Interviewer: What is the target?

Designer: The toxin YhaV from Azospirillaceae, possibly just one domain of it. The site is a mostly helical face, bordered by strands and loops.

Interviewer: The target sequence is: MPNSPFDTRNGWRLFTHLTFKTVYDGLVADVDHLAAKNPTDYTSHPKAKLLARINTLILEEIPADPNHKDYRQSTKLGDQYKNWFRVKFLKNRFRLFFRFDSTSKIIIYCWVNDENSLRKEGAKSDPYMVFSKMLKSGNPPGKWDDLVRQVVGSD

The starting binder, a nanobody, is: QVQLQESGGGLVQAGGSLRLTCALSERPLSINSAGWFRQPPGKEREFVASLTWFGSYTHYTDSVKGRFTISRDNAENTLYLQMNSLKTEDTAVYYCAAGPRPGGRTDSGMSYWGQGTQVTVSS

In silico complex, binder last:
């Protein structure tokens, strides 16, 4: 049985891969902890701003036009991964990686970097280097059919 | 306007089970979490369980861990609380709530509330 999307926006069915969920839920846990300690001031913390920005990206900006030219990357993940998309945000320090298919109207959010992998060209911790390594290991899968099978499920 | 409507409350014997349902009329971007609170007789309302709407992050107050399970169904725009192994101290009016604060463990972190459903656990 296929899994349900977490939301539908502009006709796009929205899903997350486990590689995204792990980072997202960790960030939510961190912000929840901050809010418990500082109920009035936690929204000014960088992690709270990161979470708010990710929510706007996944629920509004990306579903408004997932094929936007600004989301295209060329060979930064390697030649075999040209069809992966990403959003640059928060002063070019962060990347959110995703795939989509216009025929099925599915978007799958697959990874976002954290403070341990900020954009730094040439570094092993650079988001493109980290995500490229994840793709080469097969988690998330680099091919659309495999990604859909893991996230949406099979007939 | 976001409207929340609870159902599934009632009278049950200790050791029994109930499933509470909360229907949300819509889910704007301002909702990051949803959850359940309860008000026992003569006491202040207290946190029971919550989840993040877009992720898998859940919380439970210690007294319900292992007995209660919070979940949601995006297609039906609903929130659930499965309550197993009920105890007399679980007797309360149960409220569904949703709001902007991740984790959603306090009244002040919630913007929208249902009217409540009575759960009574008899010995």

How should I read the results?

Designer: Every structure and every effect of a sequence change is computed, not measured. Numbering runs sequentially along each chain, with no antibody scheme. Substitutions are always in the binder, and each trial builds on the best design so far, the reference.

Interviewer: Is S108->A, in CDR3, bad news for binding?

Designer: No, the predicted news is neutral, and the reference stays. Neither serine nor alanine holds a steady contact with the target, so losing the hydroxyl appears to cost nothing.

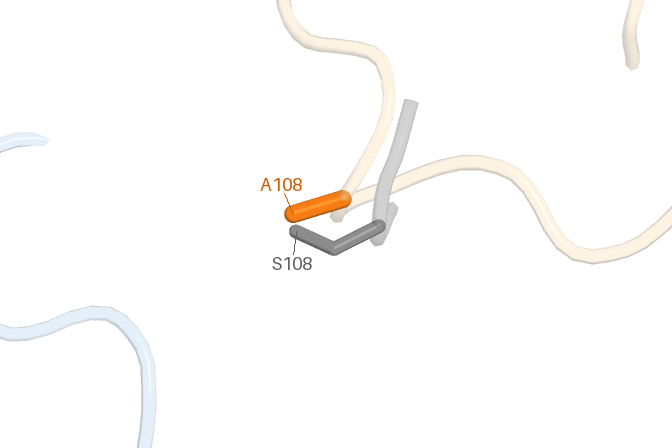
S108->A, with no target residue near enough to draw; close-ups show old side chains in gray, new ones in orange and target residues in blue. The close-ups each come from a single predicted structure, whose polar contacts are dashed; a bond that most other predictions lack is treated as absent in the text.

Interviewer: Does combining L29->F and N32->T in CDR1 with R101->L in CDR3 gain or lose affinity?

Designer: It gains predicted affinity and becomes the reference. Arginine 101 reaches the target's A35 and Y42, whereas leucine settles against its T43, L51 and A52, a largely nonpolar patch. The binder's T32 keeps the hydrogen bond to target N55 and adds packing, while F29 lies against target T56, L59 and E60. The pose shifts too, giving binder R27 and P102 new contacts, so no single substitution can take the credit.

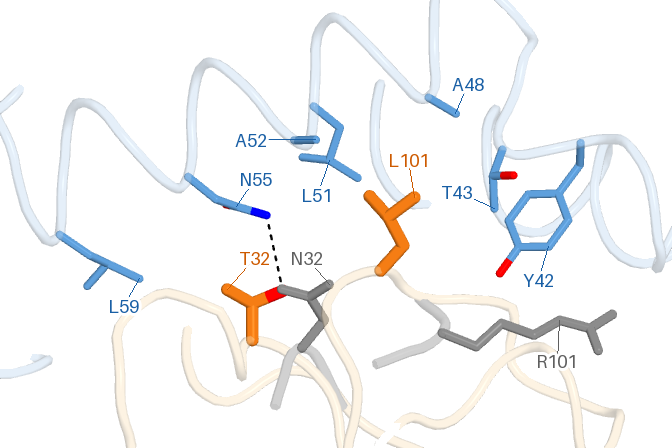
R101->L and N32->T, with target Y42, T43, L51, A52 and N55.

Interviewer: Is G55->S in CDR2, with L101->I and G103->S in CDR3, an improvement or a regression?

Designer: A predicted regression. Serine 55 gains a hydrogen bond to target D25, and serine 103 only brushes target D32. Isoleucine 101 rests on target Y42, giving up leucine's contacts with T43, L51 and A52. Its earlier branching may fit that patch poorly, though the substitutions aren't separated here.

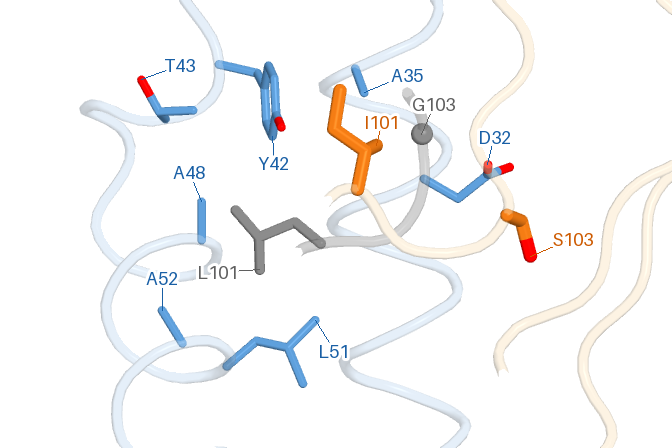
L101->I and G103->S, with target D32, Y42, L51 and A52.

Interviewer: Summarise the consequence of G103->S alone.

Designer: Enhanced binding in the prediction, so it is carried forward. Like glycine, serine only grazes the target's D32, A35 and Y42. However, neighbouring binder G104 gains a backbone hydrogen bond to target D32, while L101 loses touch with target T43. Serine may steady the loop in a useful shape. This also points to the other two substitutions as the previous trial's problem.

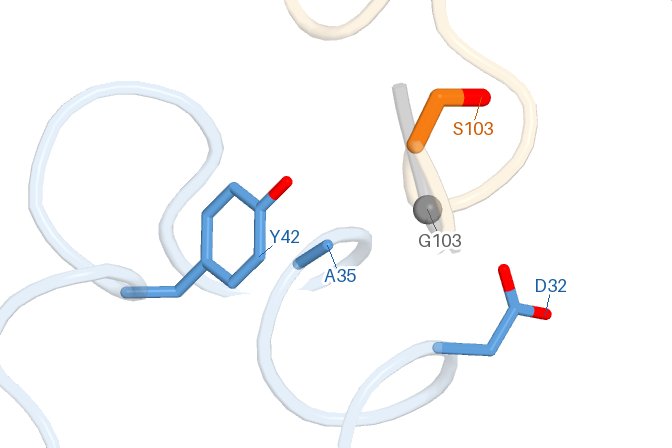
G103->S, with target D32, A35 and Y42.

Interviewer: Is binding impaired by P28->D, T52->R and P102->F, one in each CDR?

Designer: Yes, severely in the prediction, with no reliable placement of the binder. In the reference, P102 nestles among the target's V28, V31, D32 and L51, and its backbone bonds to Y42. Binder T52 also touches target V28, while P28 is peripheral. Larger side chains at 52 and 102 could crowd that close fit, but the cause is uncertain.

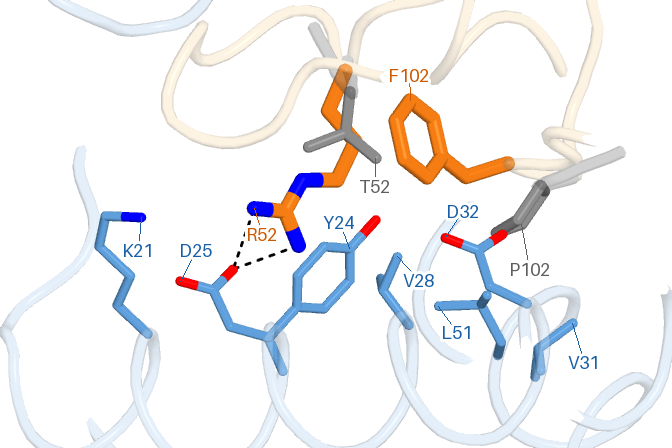
P102->F and T52->R, with target Y24, V28, V31, D32 and L51.

Interviewer: Would R105->K, in CDR3, be bad news?

Designer: Yes, very bad news for predicted binding. Arginine forms a salt bridge with target D32, while lysine finds no steady partner, and binder S56 loses its backbone bond to target D25. New contacts with target P39 don't compensate. Charge alone seems insufficient: arginine's reach and forked tip probably matter.

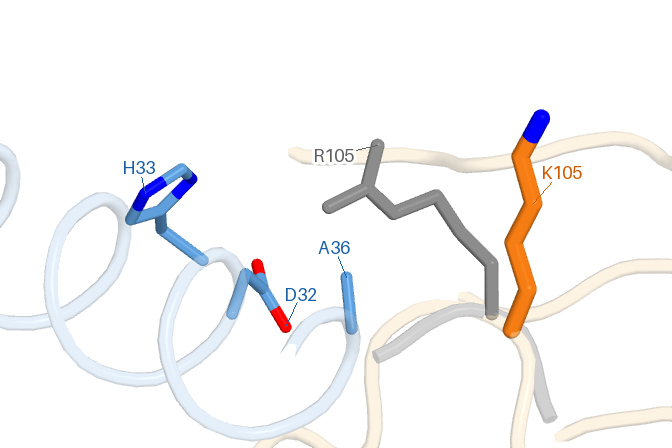
R105->K, with target D32, H33 and A36.

Interviewer: Does F29->I with L101->V and R105->K gain or lose affinity?

Designer: It loses a great deal of predicted affinity, and no dependable pose emerges. Valine may be too short to reach the target's L51 and A52 as leucine does. But lysine 105 is already damaging alone, so this says little about positions 29 and 101.

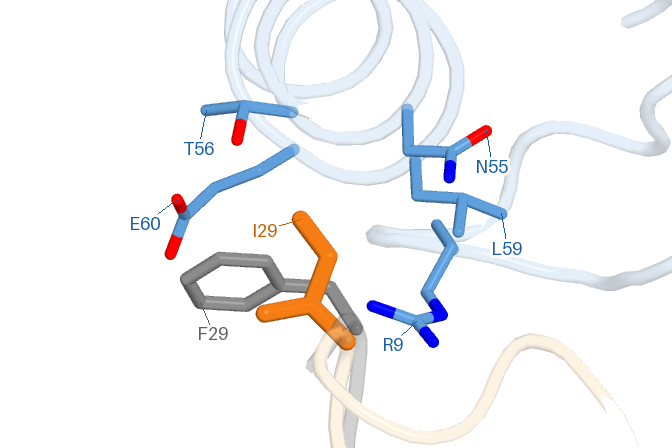
F29->I, with target R9, N55, T56, L59 and E60.

Interviewer: Improvement or regression for S56->D and Y57->L in CDR2, plus S108->K?

Designer: Neither; it is predicted to perform on par, and isn't kept. Position 56 loses its backbone bond to target D25. Leucine 57 still touches target D32, but lacks tyrosine's hydrogen bond to it and contacts with V28 and A29. Meanwhile binder H59 bonds to target D32 and K108 leans on target P39, which may offset the losses.

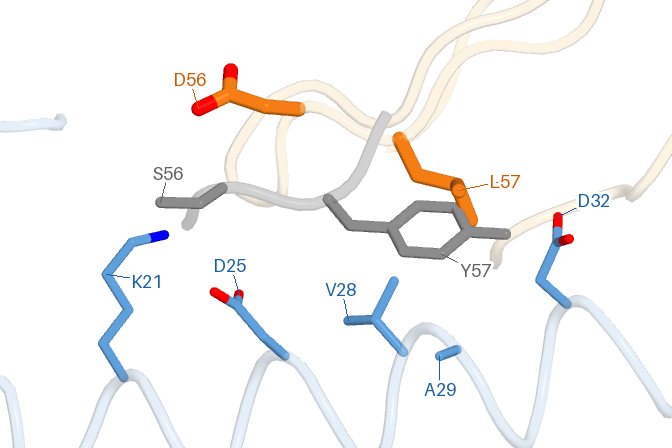
Y57->L and S56->D, with target D25, V28, A29 and D32.

Interviewer: What is the consequence of L101->R, restoring the starting residue?

Designer: Greatly reduced binding, as predicted. Arginine hydrogen-bonds to target Y42 but abandons L51 and A52, and binder T32 loses its bond to target N55. This isolates position 101, and suggests that covering the nonpolar patch is worth more than a polar bond at its rim.

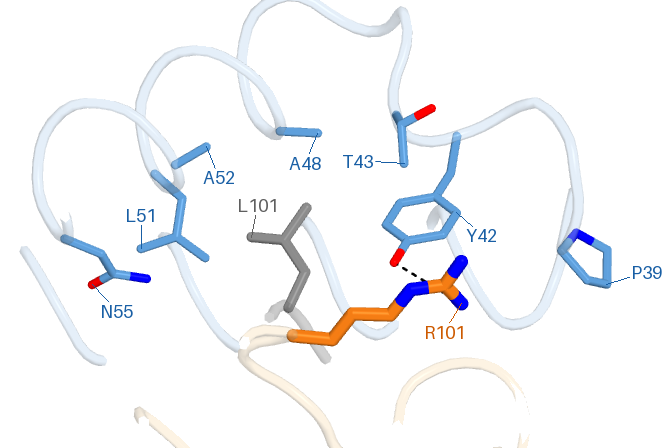
L101->R, with target Y42, L51, A52 and N55.

Interviewer: Do S56->G, Y57->R and P102->G impair binding?

Designer: Yes, heavily in the prediction, which gives no trustworthy pose. Tyrosine's ring over target V28 and A29 is gone, as is proline's fit against target V31 and L51. Two new glycines could also loosen the loops, but the blame can't be divided.

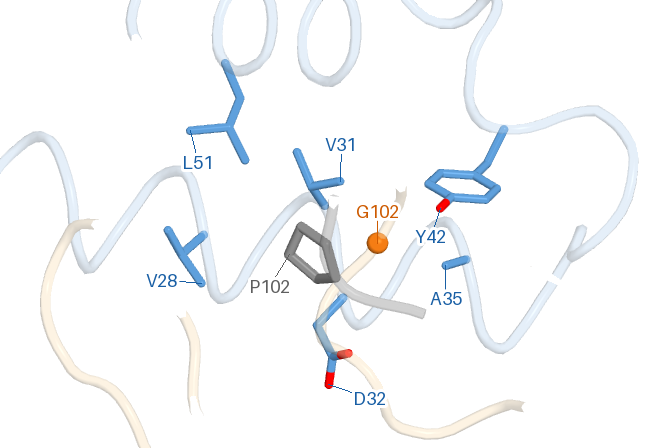
P102->G laid onto the reference pose, with target V28, V31, D32, Y42 and L51.

Interviewer: Are F29->W and Y57->N bad news?

Designer: Neither good nor bad for predicted binding, so the reference stays. Tryptophan keeps phenylalanine's contacts with target T56, L59 and E60, adding a hydrogen bond to E60. Asparagine trades the bond to target D32 for one to the backbone of D25, and still touches V28. Both positions appear fairly accommodating.

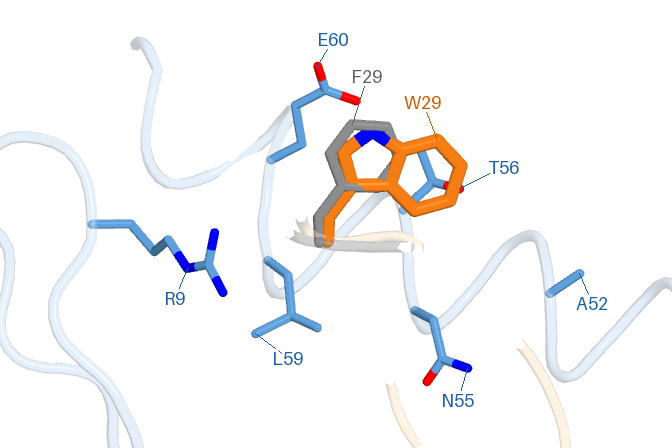
F29->W, with target T56, L59 and E60.

Interviewer: Is affinity gained or lost with R27->Y in CDR1, S56->G and P100->S in CDR3?

Designer: Lost, by a wide predicted margin, and the binder's placement becomes uncertain. In the reference, R27 makes a salt bridge with target D7 and a backbone bond to target R9. Tyrosine cannot supply the charge. Proline 100 only skims target N55 but may brace CDR3, and glycine 56 adds flexibility, so several causes are plausible.

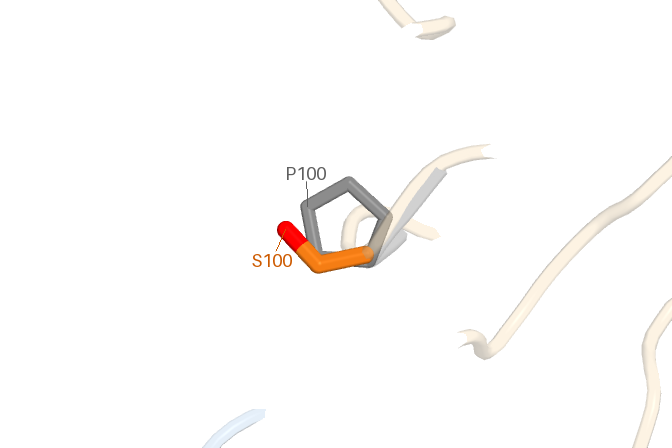
P100->S laid onto the reference pose, with no target residue near enough to draw.

Interviewer: Is R27->K with T32->K an improvement or a regression?

Designer: A large predicted regression, again without a credible pose. Lysine 27 keeps the charge but may not reproduce arginine's pairing with target D7. Lysine 32 puts a long, charged chain where a small threonine fits against target N55. Either could be responsible.

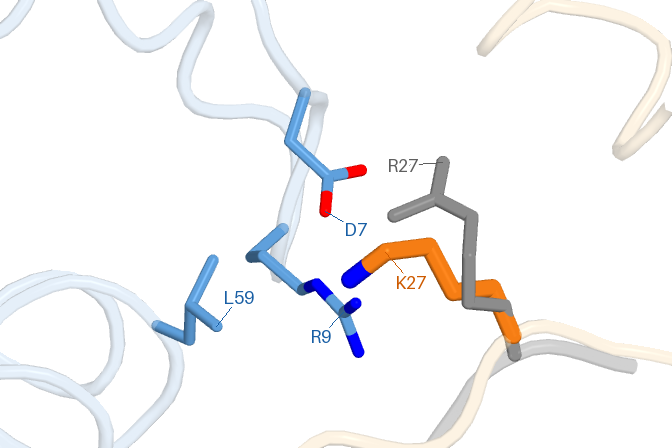
R27->K laid onto the reference pose, with target D7, R9 and L59.

Interviewer: Summarise the effect of F29->S with F54->I, in CDR2.

Designer: Enhanced predicted binding, making this the reference. Serine 29 gives up target T56, keeps L59 and E60, and hydrogen-bonds to E60. Isoleucine 54 meets the same hydrophobic cluster as phenylalanine: the target's F6, Y24, I58 and L59. Smaller side chains may seat more comfortably, but neither is isolated. The new bond needn't be the explanation, since tryptophan 29 also bonds to E60 in a variant with no net gain.

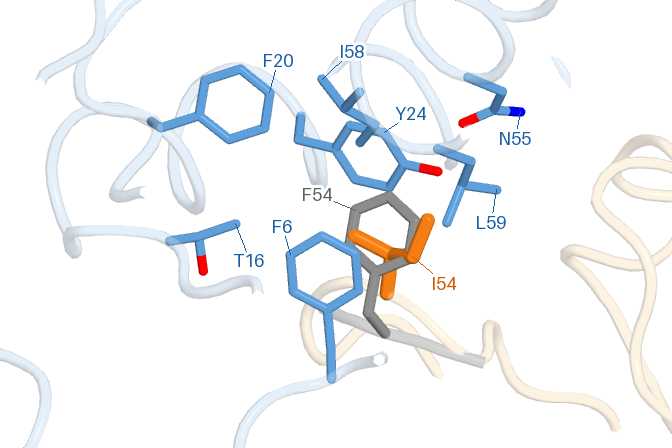
F54->I, with target F6, Y24, I58 and L59.

Interviewer: Is binding impaired by T52->I?

Designer: Yes, it is predicted to be impaired. Both side chains touch target V28, and the binder's framework N74 merely moves its hydrogen bond from the backbone of target F6 to that of P5. The contacts don't explain the loss; threonine's smaller size or its hydroxyl may matter.

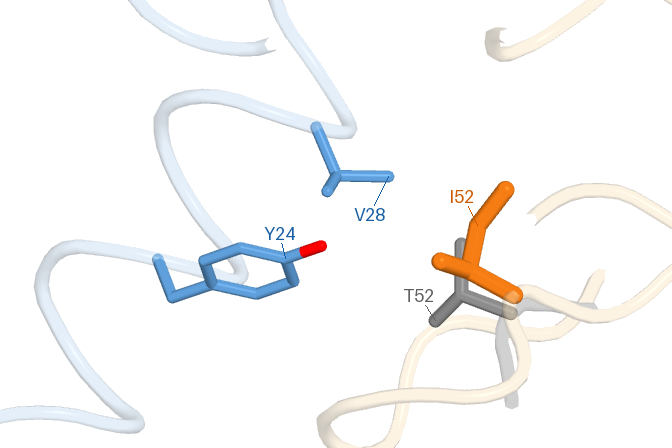
T52->I, with target Y24 and V28.

Interviewer: Would T52->H with L101->Y be bad news?

Designer: Yes, predicted binding suffers. Histidine adds a hydrogen bond to target Y24, and tyrosine spreads over the target's Y42, T43, A48 and A52 but misses L51. Binder T32 loses its bond to target N55, and P102 loses target V28. The bulkier rings may be displacing useful contacts nearby.

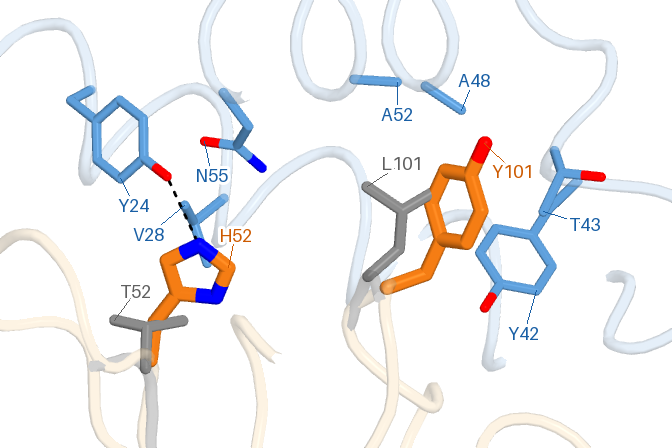
L101->Y and T52->H, with target Y24, V28, Y42, T43, A48 and A52.

Interviewer: Does R27->L gain or lose affinity?

Designer: It loses predicted affinity sharply. Leucine has no lasting target contact, so the salt bridge to target D7 disappears. Binder S29 also leaves target L59 and E60, bonding instead to R9 through the backbone. Arginine seems to anchor CDR1, despite the like charge of target R9 nearby.

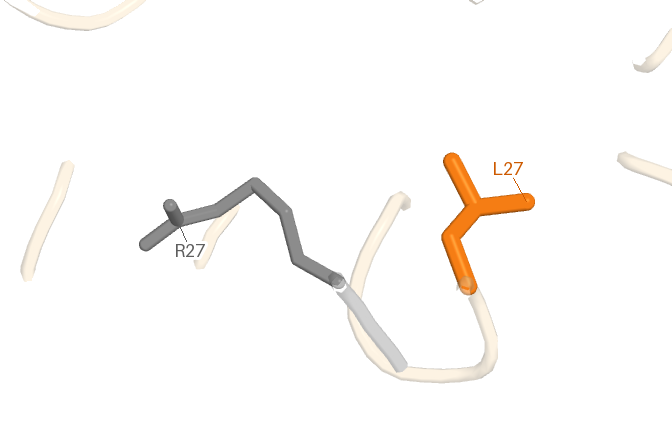
R27->L with the old binder laid onto the new pose and no target residue near enough to draw.

Interviewer: Improvement or regression for T52->I with P100->K and G109->Q, both in CDR3?

Designer: A large predicted regression. Isoleucine 52, already unfavorable alone, stays on target V28. Lysine 100 finds no stable partner, and glutamine 109 only grazes the target. Binder S103 gains a bond to target D32, but T32 loses its bond to target N55, L101 loses target A52 and P102 loses target V28. Replacing proline and glycine may reshape CDR3.

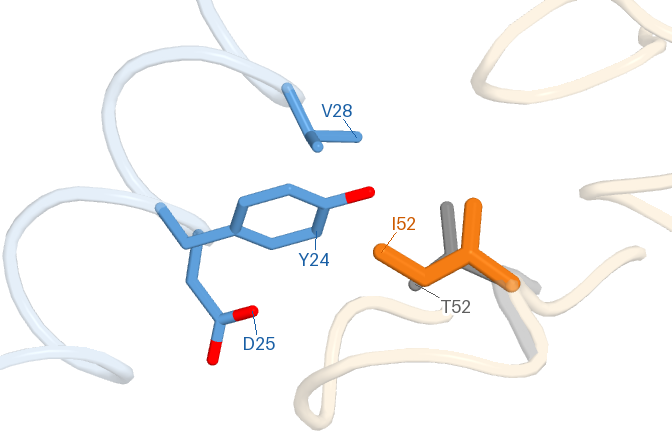
T52->I, with target Y24, D25 and V28.

Interviewer: Which design comes out best overall?

Designer: The one carrying L29->S, N32->T, F54->I, R101->L and G103->S relative to the start. Its predicted binding is far better, and its modelled interface is confident.

Its sequence is: QVQLQESGGGLVQAGGSLRLTCALSERPSSITSAGWFRQPPGKEREFVASLTWIGSYTHYTDSVKGRFTISRDNAENTLYLQMNSLKTEDTAVYYCAAGPLPSGRTDSGMSYWGQGTQVTVSS

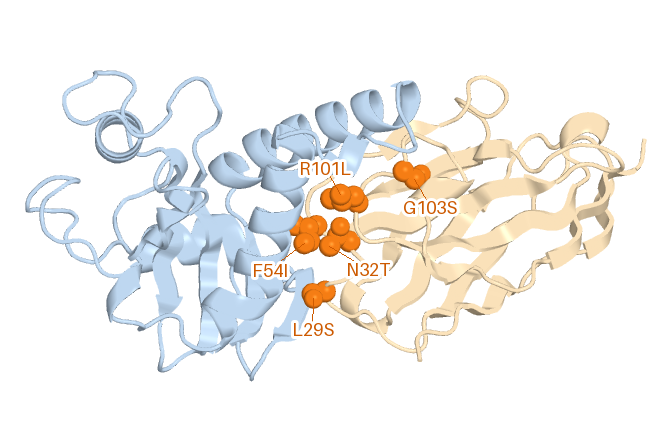
The whole final complex, with the target pale blue, the binder pale orange and side chains that differ from the start as orange spheres.

Interviewer: What does this target want from a binder?

Designer: The predictions favor arginines at binder positions 27 and 105, pairing with target D7 and D32. Between those anchors they favor nonpolar side chains of moderate size: leucine 101 against target Y42, L51 and A52, proline 102 against target V28, V31 and L51, and isoleucine 54 in the cluster around target F6 and Y24. The evidence for 54 and 102 comes only from combined substitutions.

They also favor small polar residues on the binder: threonine 32 bonding to target N55, threonine 52 beside target V28, and serine 103, which probably shapes the loop. Binder positions 29, 57 and 108 allow more variety.

They argue against lysine at 105, leucine at 27, arginine at 101 and extra bulk at 52. Every variant replacing a CDR3 proline also fares badly, though always alongside other changes. A new hydrogen bond is a poor trade when it costs an anchor or the close nonpolar fit.